# Editing a minibinder against a BolA family regulator

An arginine on a short helix marks the binding site on this BolA family transcriptional regulator from Betaproteobacteria. Around it lie a methionine, a histidine, a tyrosine and more basic side chains, with a strand alongside. The structures and outcomes described here are a model's predictions, plausible but never checked by experiment.

Target sequence: MEIEVILRQRLVDCLNPTELSIVNESHLHAGHVGAAGGAQHFAIRIVSPQFAGIKRMAQHRLVYAAVADLIPHPIHALRIDAKTP

Starting binder, 94 residues: NGKLAGKPPAERYKLLAEAFRIAISELEQMLENHAEGKKGFLEIVDDIEEDFGDKKLADALRAAVNAISEGDEKKWQALHDSLEKMIAAVEALQ

A model of the two together, with the target as the first chain:
């Protein structure tokens, strides 16, 4: 199963988003130290009611909690844009 | 130190490395929208200071991001590299 499919399933299941966009940005980071060994970079745009009323750090940590076991392998980095509906 | 002082050291190190990753996420956002990414980075730095109580680190991060003008690839890359090194250093302690 591709890592993007797993990432999407985790975010849907854990955060119940109203909008979710996942883009593989690994090609933008080729040659970066973190790109060694094929580790992947994803951009996530996610809209969830669970982000309401909490600080930006806490919004990001909710995303990380859903996928923490995938970091730093096979996911090296996540670029997260988290918003409320 | 800060709001996370009551947590075991291993948990605090894990949360610190994650906080640096979150800061990198905002720094990368600066490539798409300089003003919005910088605002987000500064908000994350505020949260880091509150959680970990390290004013010196927070002030250094604020100074570094505020020194980056739109299109300044060199300073942007320097801050990005520094955050990656801090993550590696923190994770090496675990």
């Amino acid at each position: 199963m591709e890592i993007e499919v797993i990432l999407r399933q985790r975010l849907v299941d854990c955060l119940n988003p109203t909008e979710l966009s996942i883009v593989n940005e690994s090609h933008l980071h080729a040659g970066h130290v973190g790109a060694a060994g094929g580790a992947q970079h994803f951009a996530i745009r996610i809209v969830s009611p669970q982000f309401a009323g909490i600080k930006r750090m806490a919004q990001h940590r909710l995303v990380y909690a859903a996928v923490a076991d995938l970091i730093p392998h096979p996911i090296h980095a996540l670029r997260i844009d988290a918003k409320t509906p | 130190n800060g709001k996370l002082a009551g947590k075991p050291p291993a948990e605090r190190y894990k949360l610190l490395a994650e906080a640096f990753r979150i800061a990198i996420s905002e720094l990368e956002q600066m490539l798409e929208n300089h003003a919005e990414g910088k605002k987000g980075f500064l908000e994350i730095v505020d949260d880091i200071e509150e959680d970990f109580g390290d004013k010196k680190l927070a002030d250094a991060l604020r100074a570094a991001v505020n020194a980056i003008s739109e299109g300044d690839e060199k300073k942007w890359q320097a801050l990005h590299d520094s955050l990656e090194k801090m993550i590696a250093a923190v994770e090496a302690l675990q």

The binder laid its first helix across the target's H60, R61, Y64 and the strand at R79 and I80, while its second helix met the target's K55, R56 and M57. Each mutant was made from, and compared with, the best design so far, called the reference. Edited positions always belong to the binder.

## E18M and E32R

E18 formed a salt bridge with the target's R61 and leaned on its Y64; E32 paired with the target's R79, close to its E25. The mutant scored far below the reference. M18 kept only the Y64 contact, while R32 bridged to E25 but set a positive charge beside R79. Giving up two acid–arginine pairs probably outweighed the gains.

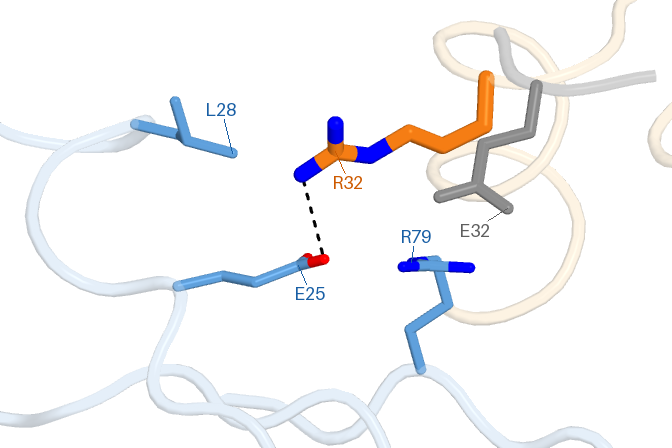
E32R near the target's E25, L28 and R79, with the old side chain gray, the new one orange and target residues blue. These views use one predicted model apiece and draw its polar contacts as dashes; the discussion ignores those that don't recur across predictions.

## E36Q and E43Y

Both glutamates, on the second helix, formed salt bridges with the target's R56. Replacing them was predicted to be very damaging. Q36 only grazed the target's D81 and K83, and Y43 lay against R56 without offsetting its charge. Removing two of that arginine's three acidic partners at once may have been too much.

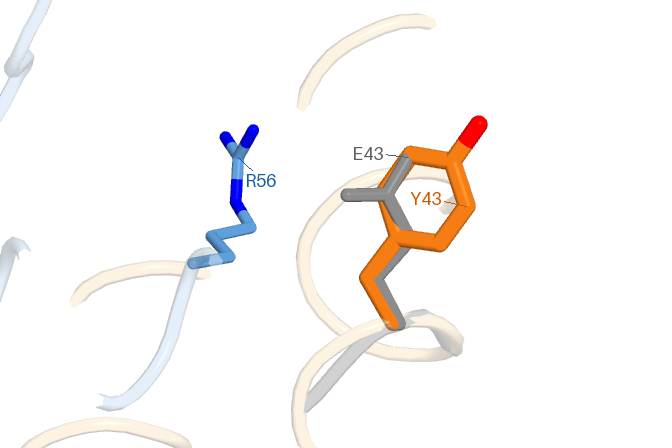
E43Y beside the target's R56.

## E18A and E32Y

The glutamates paired with the target's R61 and R79 were changed again, and this mutant scored far below the reference. A18 lost touch with the target, and the binder's R21 left the target's Y64 and I71. Y32 hydrogen-bonded to the target's E25 and rested on R79, apparently too little to replace the lost pairs.

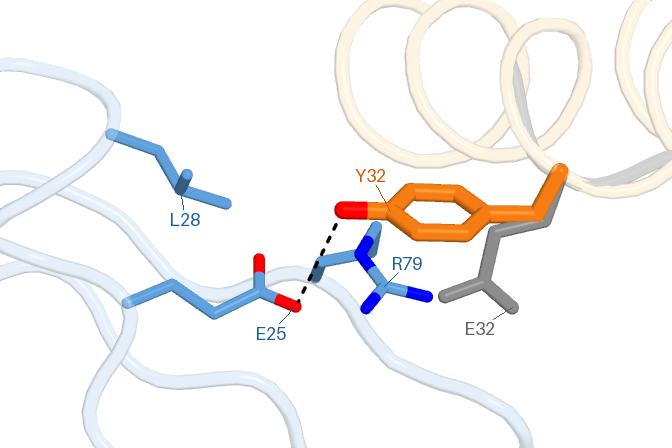
E32Y with the target's E25, L28 and R79.

## E26T and H80N

E26, on the first helix, bridged to the target's R56 and hydrogen-bonded to its H60; H80, on the fourth, had no lasting contact. The edits were predicted to be damaging. T26 scarcely reached either partner and N80 stayed clear, so the shorter, uncharged side chain at 26 was the likelier cause.

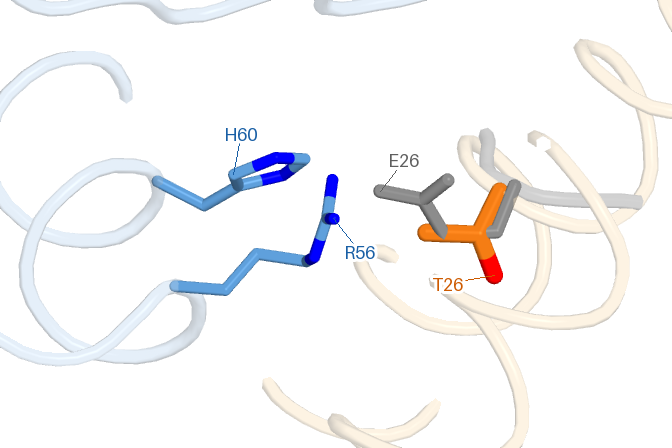
E26T with the target's R56 and H60.

## E26Y and E32Y

Tyrosines replaced the acid serving the target's R56 and H60 and the acid serving its R79. The result scored far below the reference. The model could not place the binder reliably, so new contacts could not be read, though neither tyrosine could have supplied the missing charge.

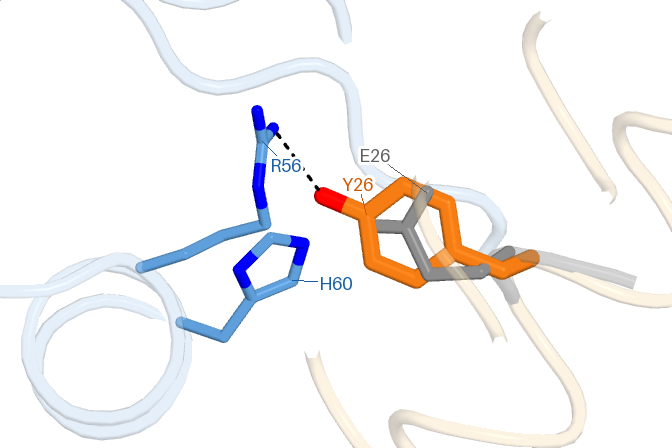
E26Y with the target's R56 and H60.

## I22G and D51L

I22 sat among the target's M57, H60 and Y64, while D51, on the second helix, only brushed its M57 and R61. This pair was predicted to be severely damaging. L51 reached M57, but G22 kept just a faint contact with H60. Glycine probably hollowed out the hydrophobic centre and may also have loosened the helix.

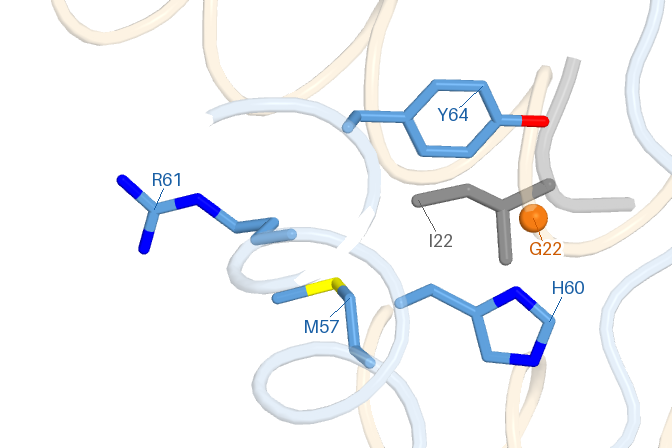
I22G among the target's M57, H60, R61 and Y64.

## I44T and E50Y

On the second helix, I44 rested against the target's R56 and M57, and E50 paired with its K55. The mutant fell far below the reference. T44 touched only M57, Y50 found no partner, and the binder's A19 and I22 both left M57. Thinner packing and the lost salt bridge could each have contributed.

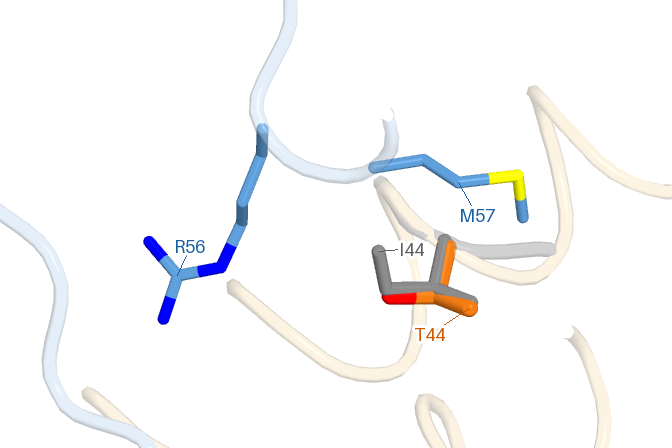
I44T beside the target's R56 and M57.

## L31Q and E36Y

L31, on the first helix, made no regular contact with the target, and E36 bridged to the target's R56. The mutant scored above the reference. Y36 lay against the target's D81 and hydrogen-bonded to it, plausibly extending the interface along the strand while the binder's E26 and E43 still served R56. Q31 made no contact, though an indirect contribution was possible. Both edits were carried forward.

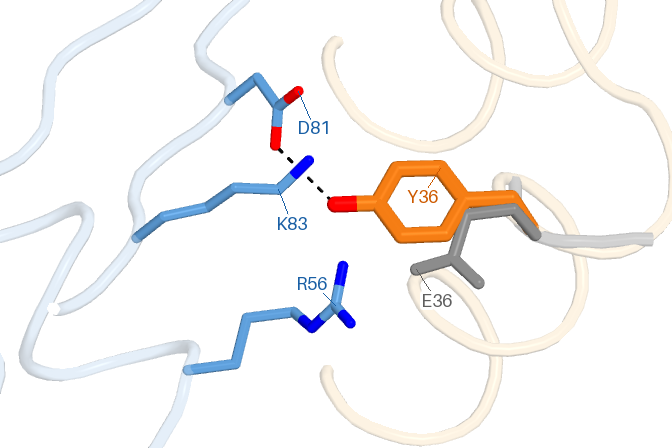
E36Y with the target's R56, D81 and K83.

## E18I and H80S

E18 still engaged the target's R61 and Y64, and H80 now grazed the target's H32. The new combination scored below the reference. I18 kept the Y64 contact, S80 touched nothing, and the binder's Q29 let go of the target's R79. Hydrophobic contact at 18 again seemed a poor substitute for the salt bridge.

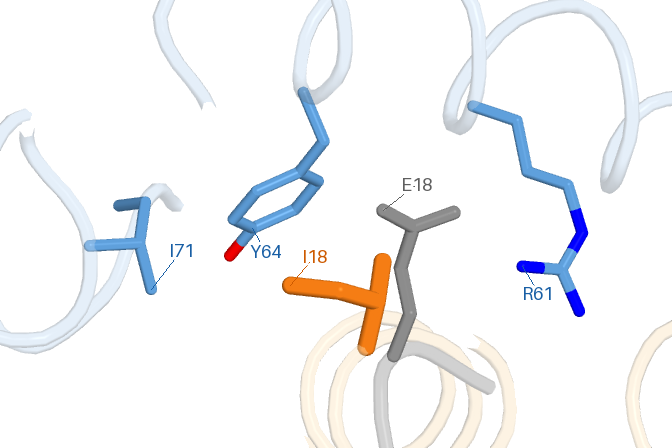
E18I with the target's R61, Y64 and I71.

## S25Q and Y36T

S25, on the first helix, hydrogen-bonded to the backbone of the target's I80, and Y36 held its D81. Changing both was predicted to be highly damaging, and no dependable binding arrangement emerged. Glutamine may have been too long for a spot so near the strand, although the tyrosine was lost too.

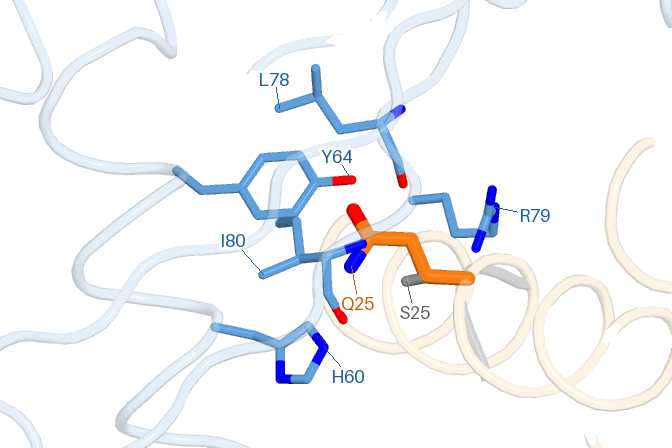
S25Q, with the mutant laid onto the earlier design's pose, near the target's H60, Y64, L78, R79 and I80.

## H34F and D47S

H34, on the second helix, had no persistent contact. D47 bridged to the target's K55 and met its M57 through both packing and a backbone hydrogen bond. The edits were predicted to be advantageous. S47 kept only the M57 packing, and F34 stayed off the target. Elsewhere, the binder's R21 gained a hydrogen bond to the target's H76 backbone, E28 gained one to the target's H29, and Y36 settled against the target's R56, although E43 lost its bridge there. The binder may have reseated itself, but the contacts did not clearly explain the gain. This mutant became the reference.

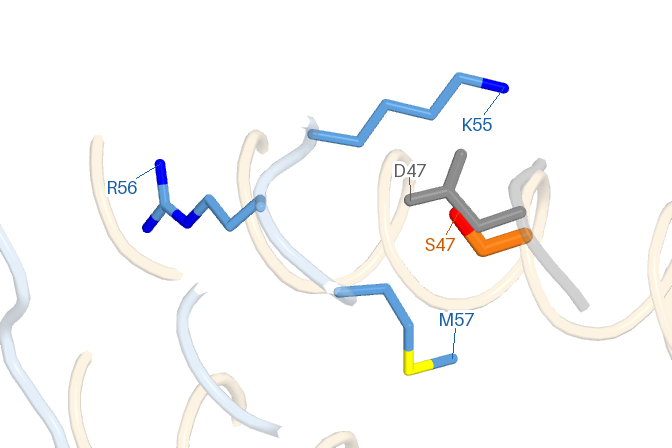
D47S with the target's K55, R56 and M57.

## E26L and E28R

E26 held the target's R56 and H60; nearby, E28 hydrogen-bonded to the target's H29 and lay against its R79. The mutant scored far below the reference. L26 touched only H60 and R28 only R79. Losing both acids' polar contacts, while adding positive charge to a basic site, was the probable cost.

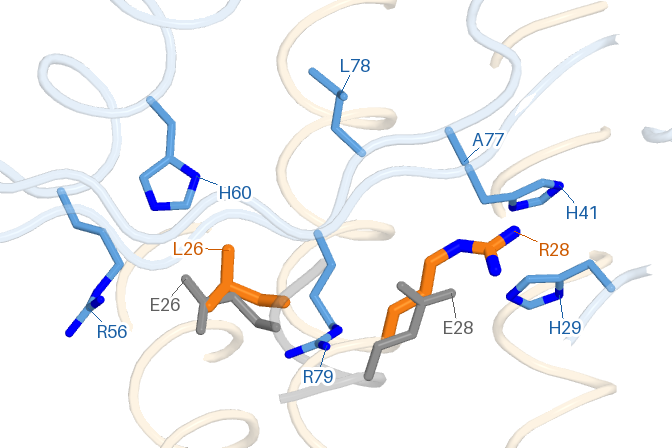
E28R and E26L with the target's H29, H41, R56, H60, A77, L78 and R79.

## Q29K and Y36E

Q29, on the first helix, hydrogen-bonded to the target's R79, and Y36 now engaged its R56, D81 and K83. The edits were predicted to be tolerated, scoring about level with the reference, and were not kept. E36 made no lasting contact. K29, despite sitting near R56's positive charge, reached the target's I80 backbone and D81, and the binder's E43 regained its bridge to R56. These contacts may have compensated for the tyrosine.

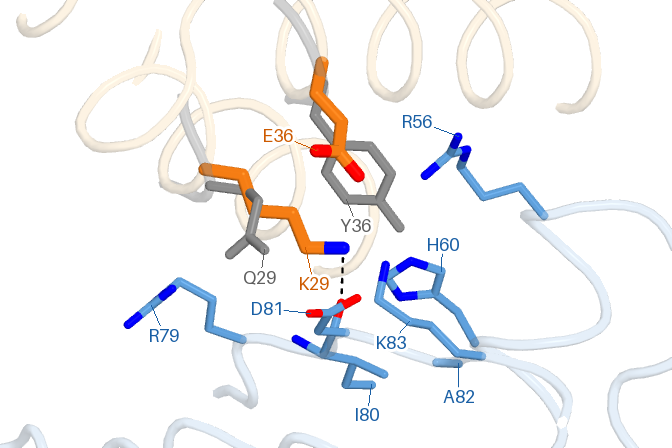
Q29K and Y36E with the target's R56, H60, R79, I80, D81, A82 and K83.

## R21E and E50N

R21, on the first helix, stretched across the target's Y64 and I71 to its H76 backbone, and E50 paired with the target's K55. This mutant scored below the reference. E21 only skimmed Y64, N50 had no partner, and the binder's E84 left H76. Both edges of the interface appeared to loosen.

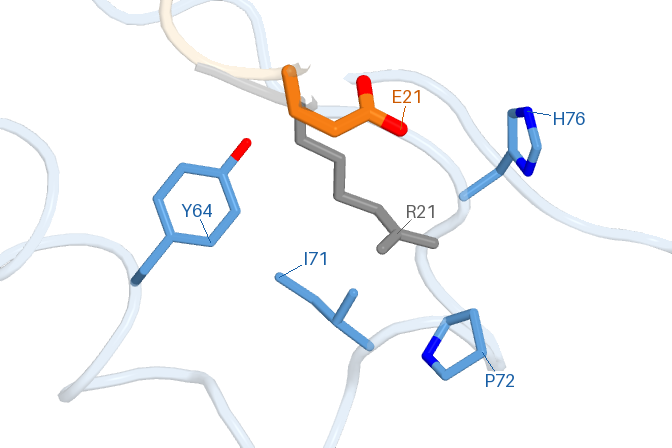
R21E with the target's Y64, I71, P72 and H76.

## E26W and E84S

E26 linked the target's R56 and H60, and E84, on the fourth helix, hydrogen-bonded to its H76. The predicted damage from these edits was large. S84 lost contact, while W26 lay against R56 and H60 and even kept a hydrogen bond to the histidine. Like the other replacements at 26, it lacked the charge, which was probably what mattered.

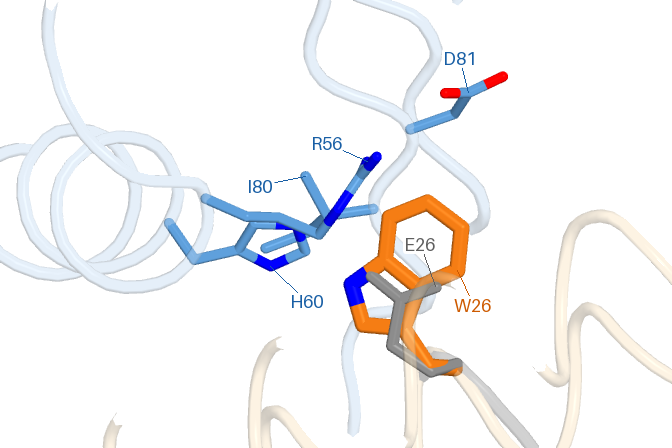
E26W with the target's R56, H60, I80 and D81.

## E18Q and D51N

Two acids became amides: E18, which held the target's R61 and Y64, and D51, which brushed R61. The mutant scored below the reference. Q18 kept Y64 and hydrogen-bonded to R61, and N51 remained marginal. With shape so nearly preserved, the result suggested that R61 favored a negative charge over a neutral hydrogen bond.

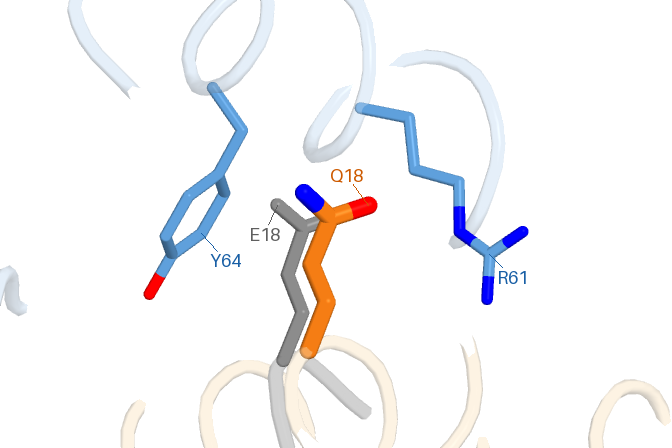
E18Q with the target's R61 and Y64.

## S25V and E50M

S25 bonded to the target's I80 backbone, and E50 to its K55. The hydrophobic replacements were predicted to be strongly damaging. V25 pressed against the target's H60, R79 and I80, M50 hardly reached K55, and the binder's R21 lost its contacts. Valine, lacking a hydroxyl, may have left the strand's backbone unsatisfied while nudging the helix away.

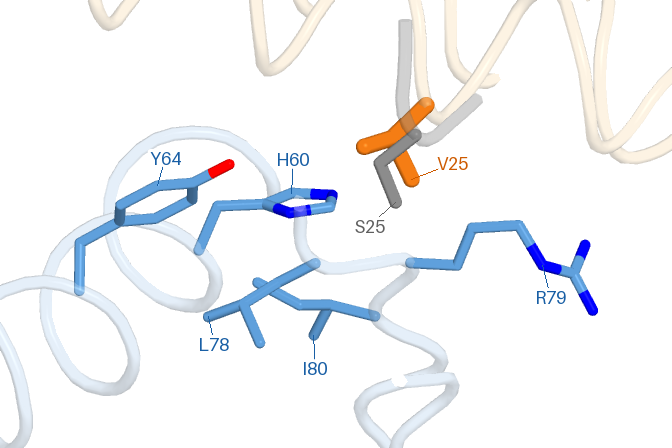
S25V with the target's H60, Y64, L78, R79 and I80.

## L15D and S25Y

L15, on the first helix, lay against the target's R61 and made a backbone hydrogen bond with it, while S25 held the target's I80 backbone. The mutant scored far below the reference, and its position on the target was unresolved. Crowding at 25 would fit the other substitutions there, but L15D could have shared the blame.

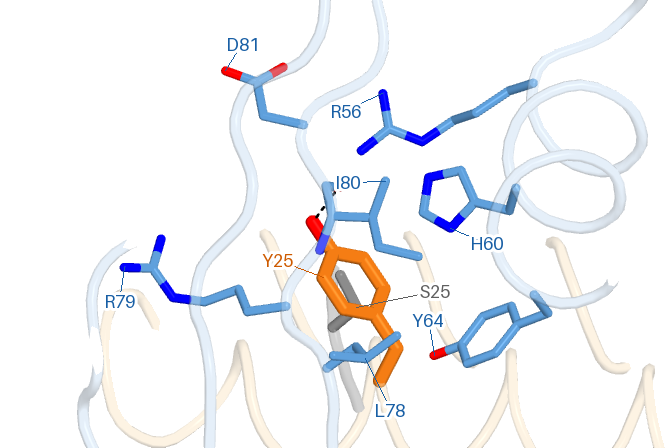
S25Y with the target's R56, H60, Y64, L78, R79, I80 and D81.

## The final design and what the target favors

The best design carried L31Q, H34F, E36Y and D47S. It scored far above the start, with a confidently predicted interface.

Final sequence: NGKLAGKPPAERYKLLAEAFRIAISELEQMQENFAYGKKGFLEIVDSIEEDFGDKKLADALRAAVNAISEGDEKKWQALHDSLEKMIAAVEALQ

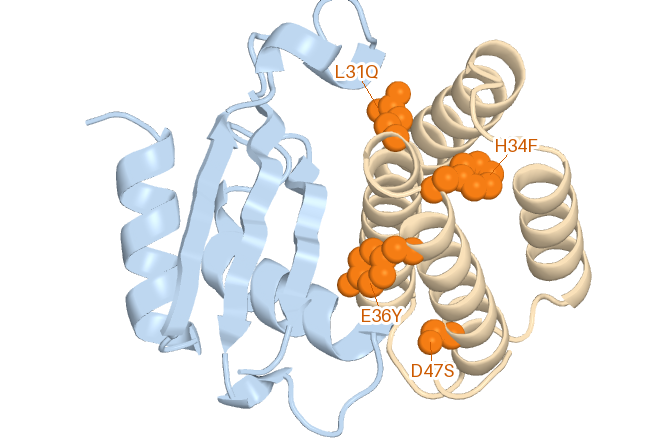
The whole final complex, with the target pale blue, the binder pale orange and side chains that differ from the start as orange spheres.

Because edits came in pairs, single positions could be judged only by inference. The predictions favored a hydrophobic centre, with the binder's I22 and I44 against the target's M57, and acids facing the basic side chains around it. These were E26 for the target's R56 and H60, E18 for its R61, E32 for its R79 and E50 for its K55. They also favored a small hydroxyl at binder position 25, bonded to the target's I80 backbone, and a long arginine at 21 across the target's Y64 and I71.

The second helix allowed more freedom. The acids at 36 and 47 proved dispensable in the model, and a tyrosine reaching the target's D81 was favored but replaceable. The changes to avoid, on these predictions, were neutralizing or reversing the four key acids, shrinking the central isoleucines and enlarging the serine beside the strand.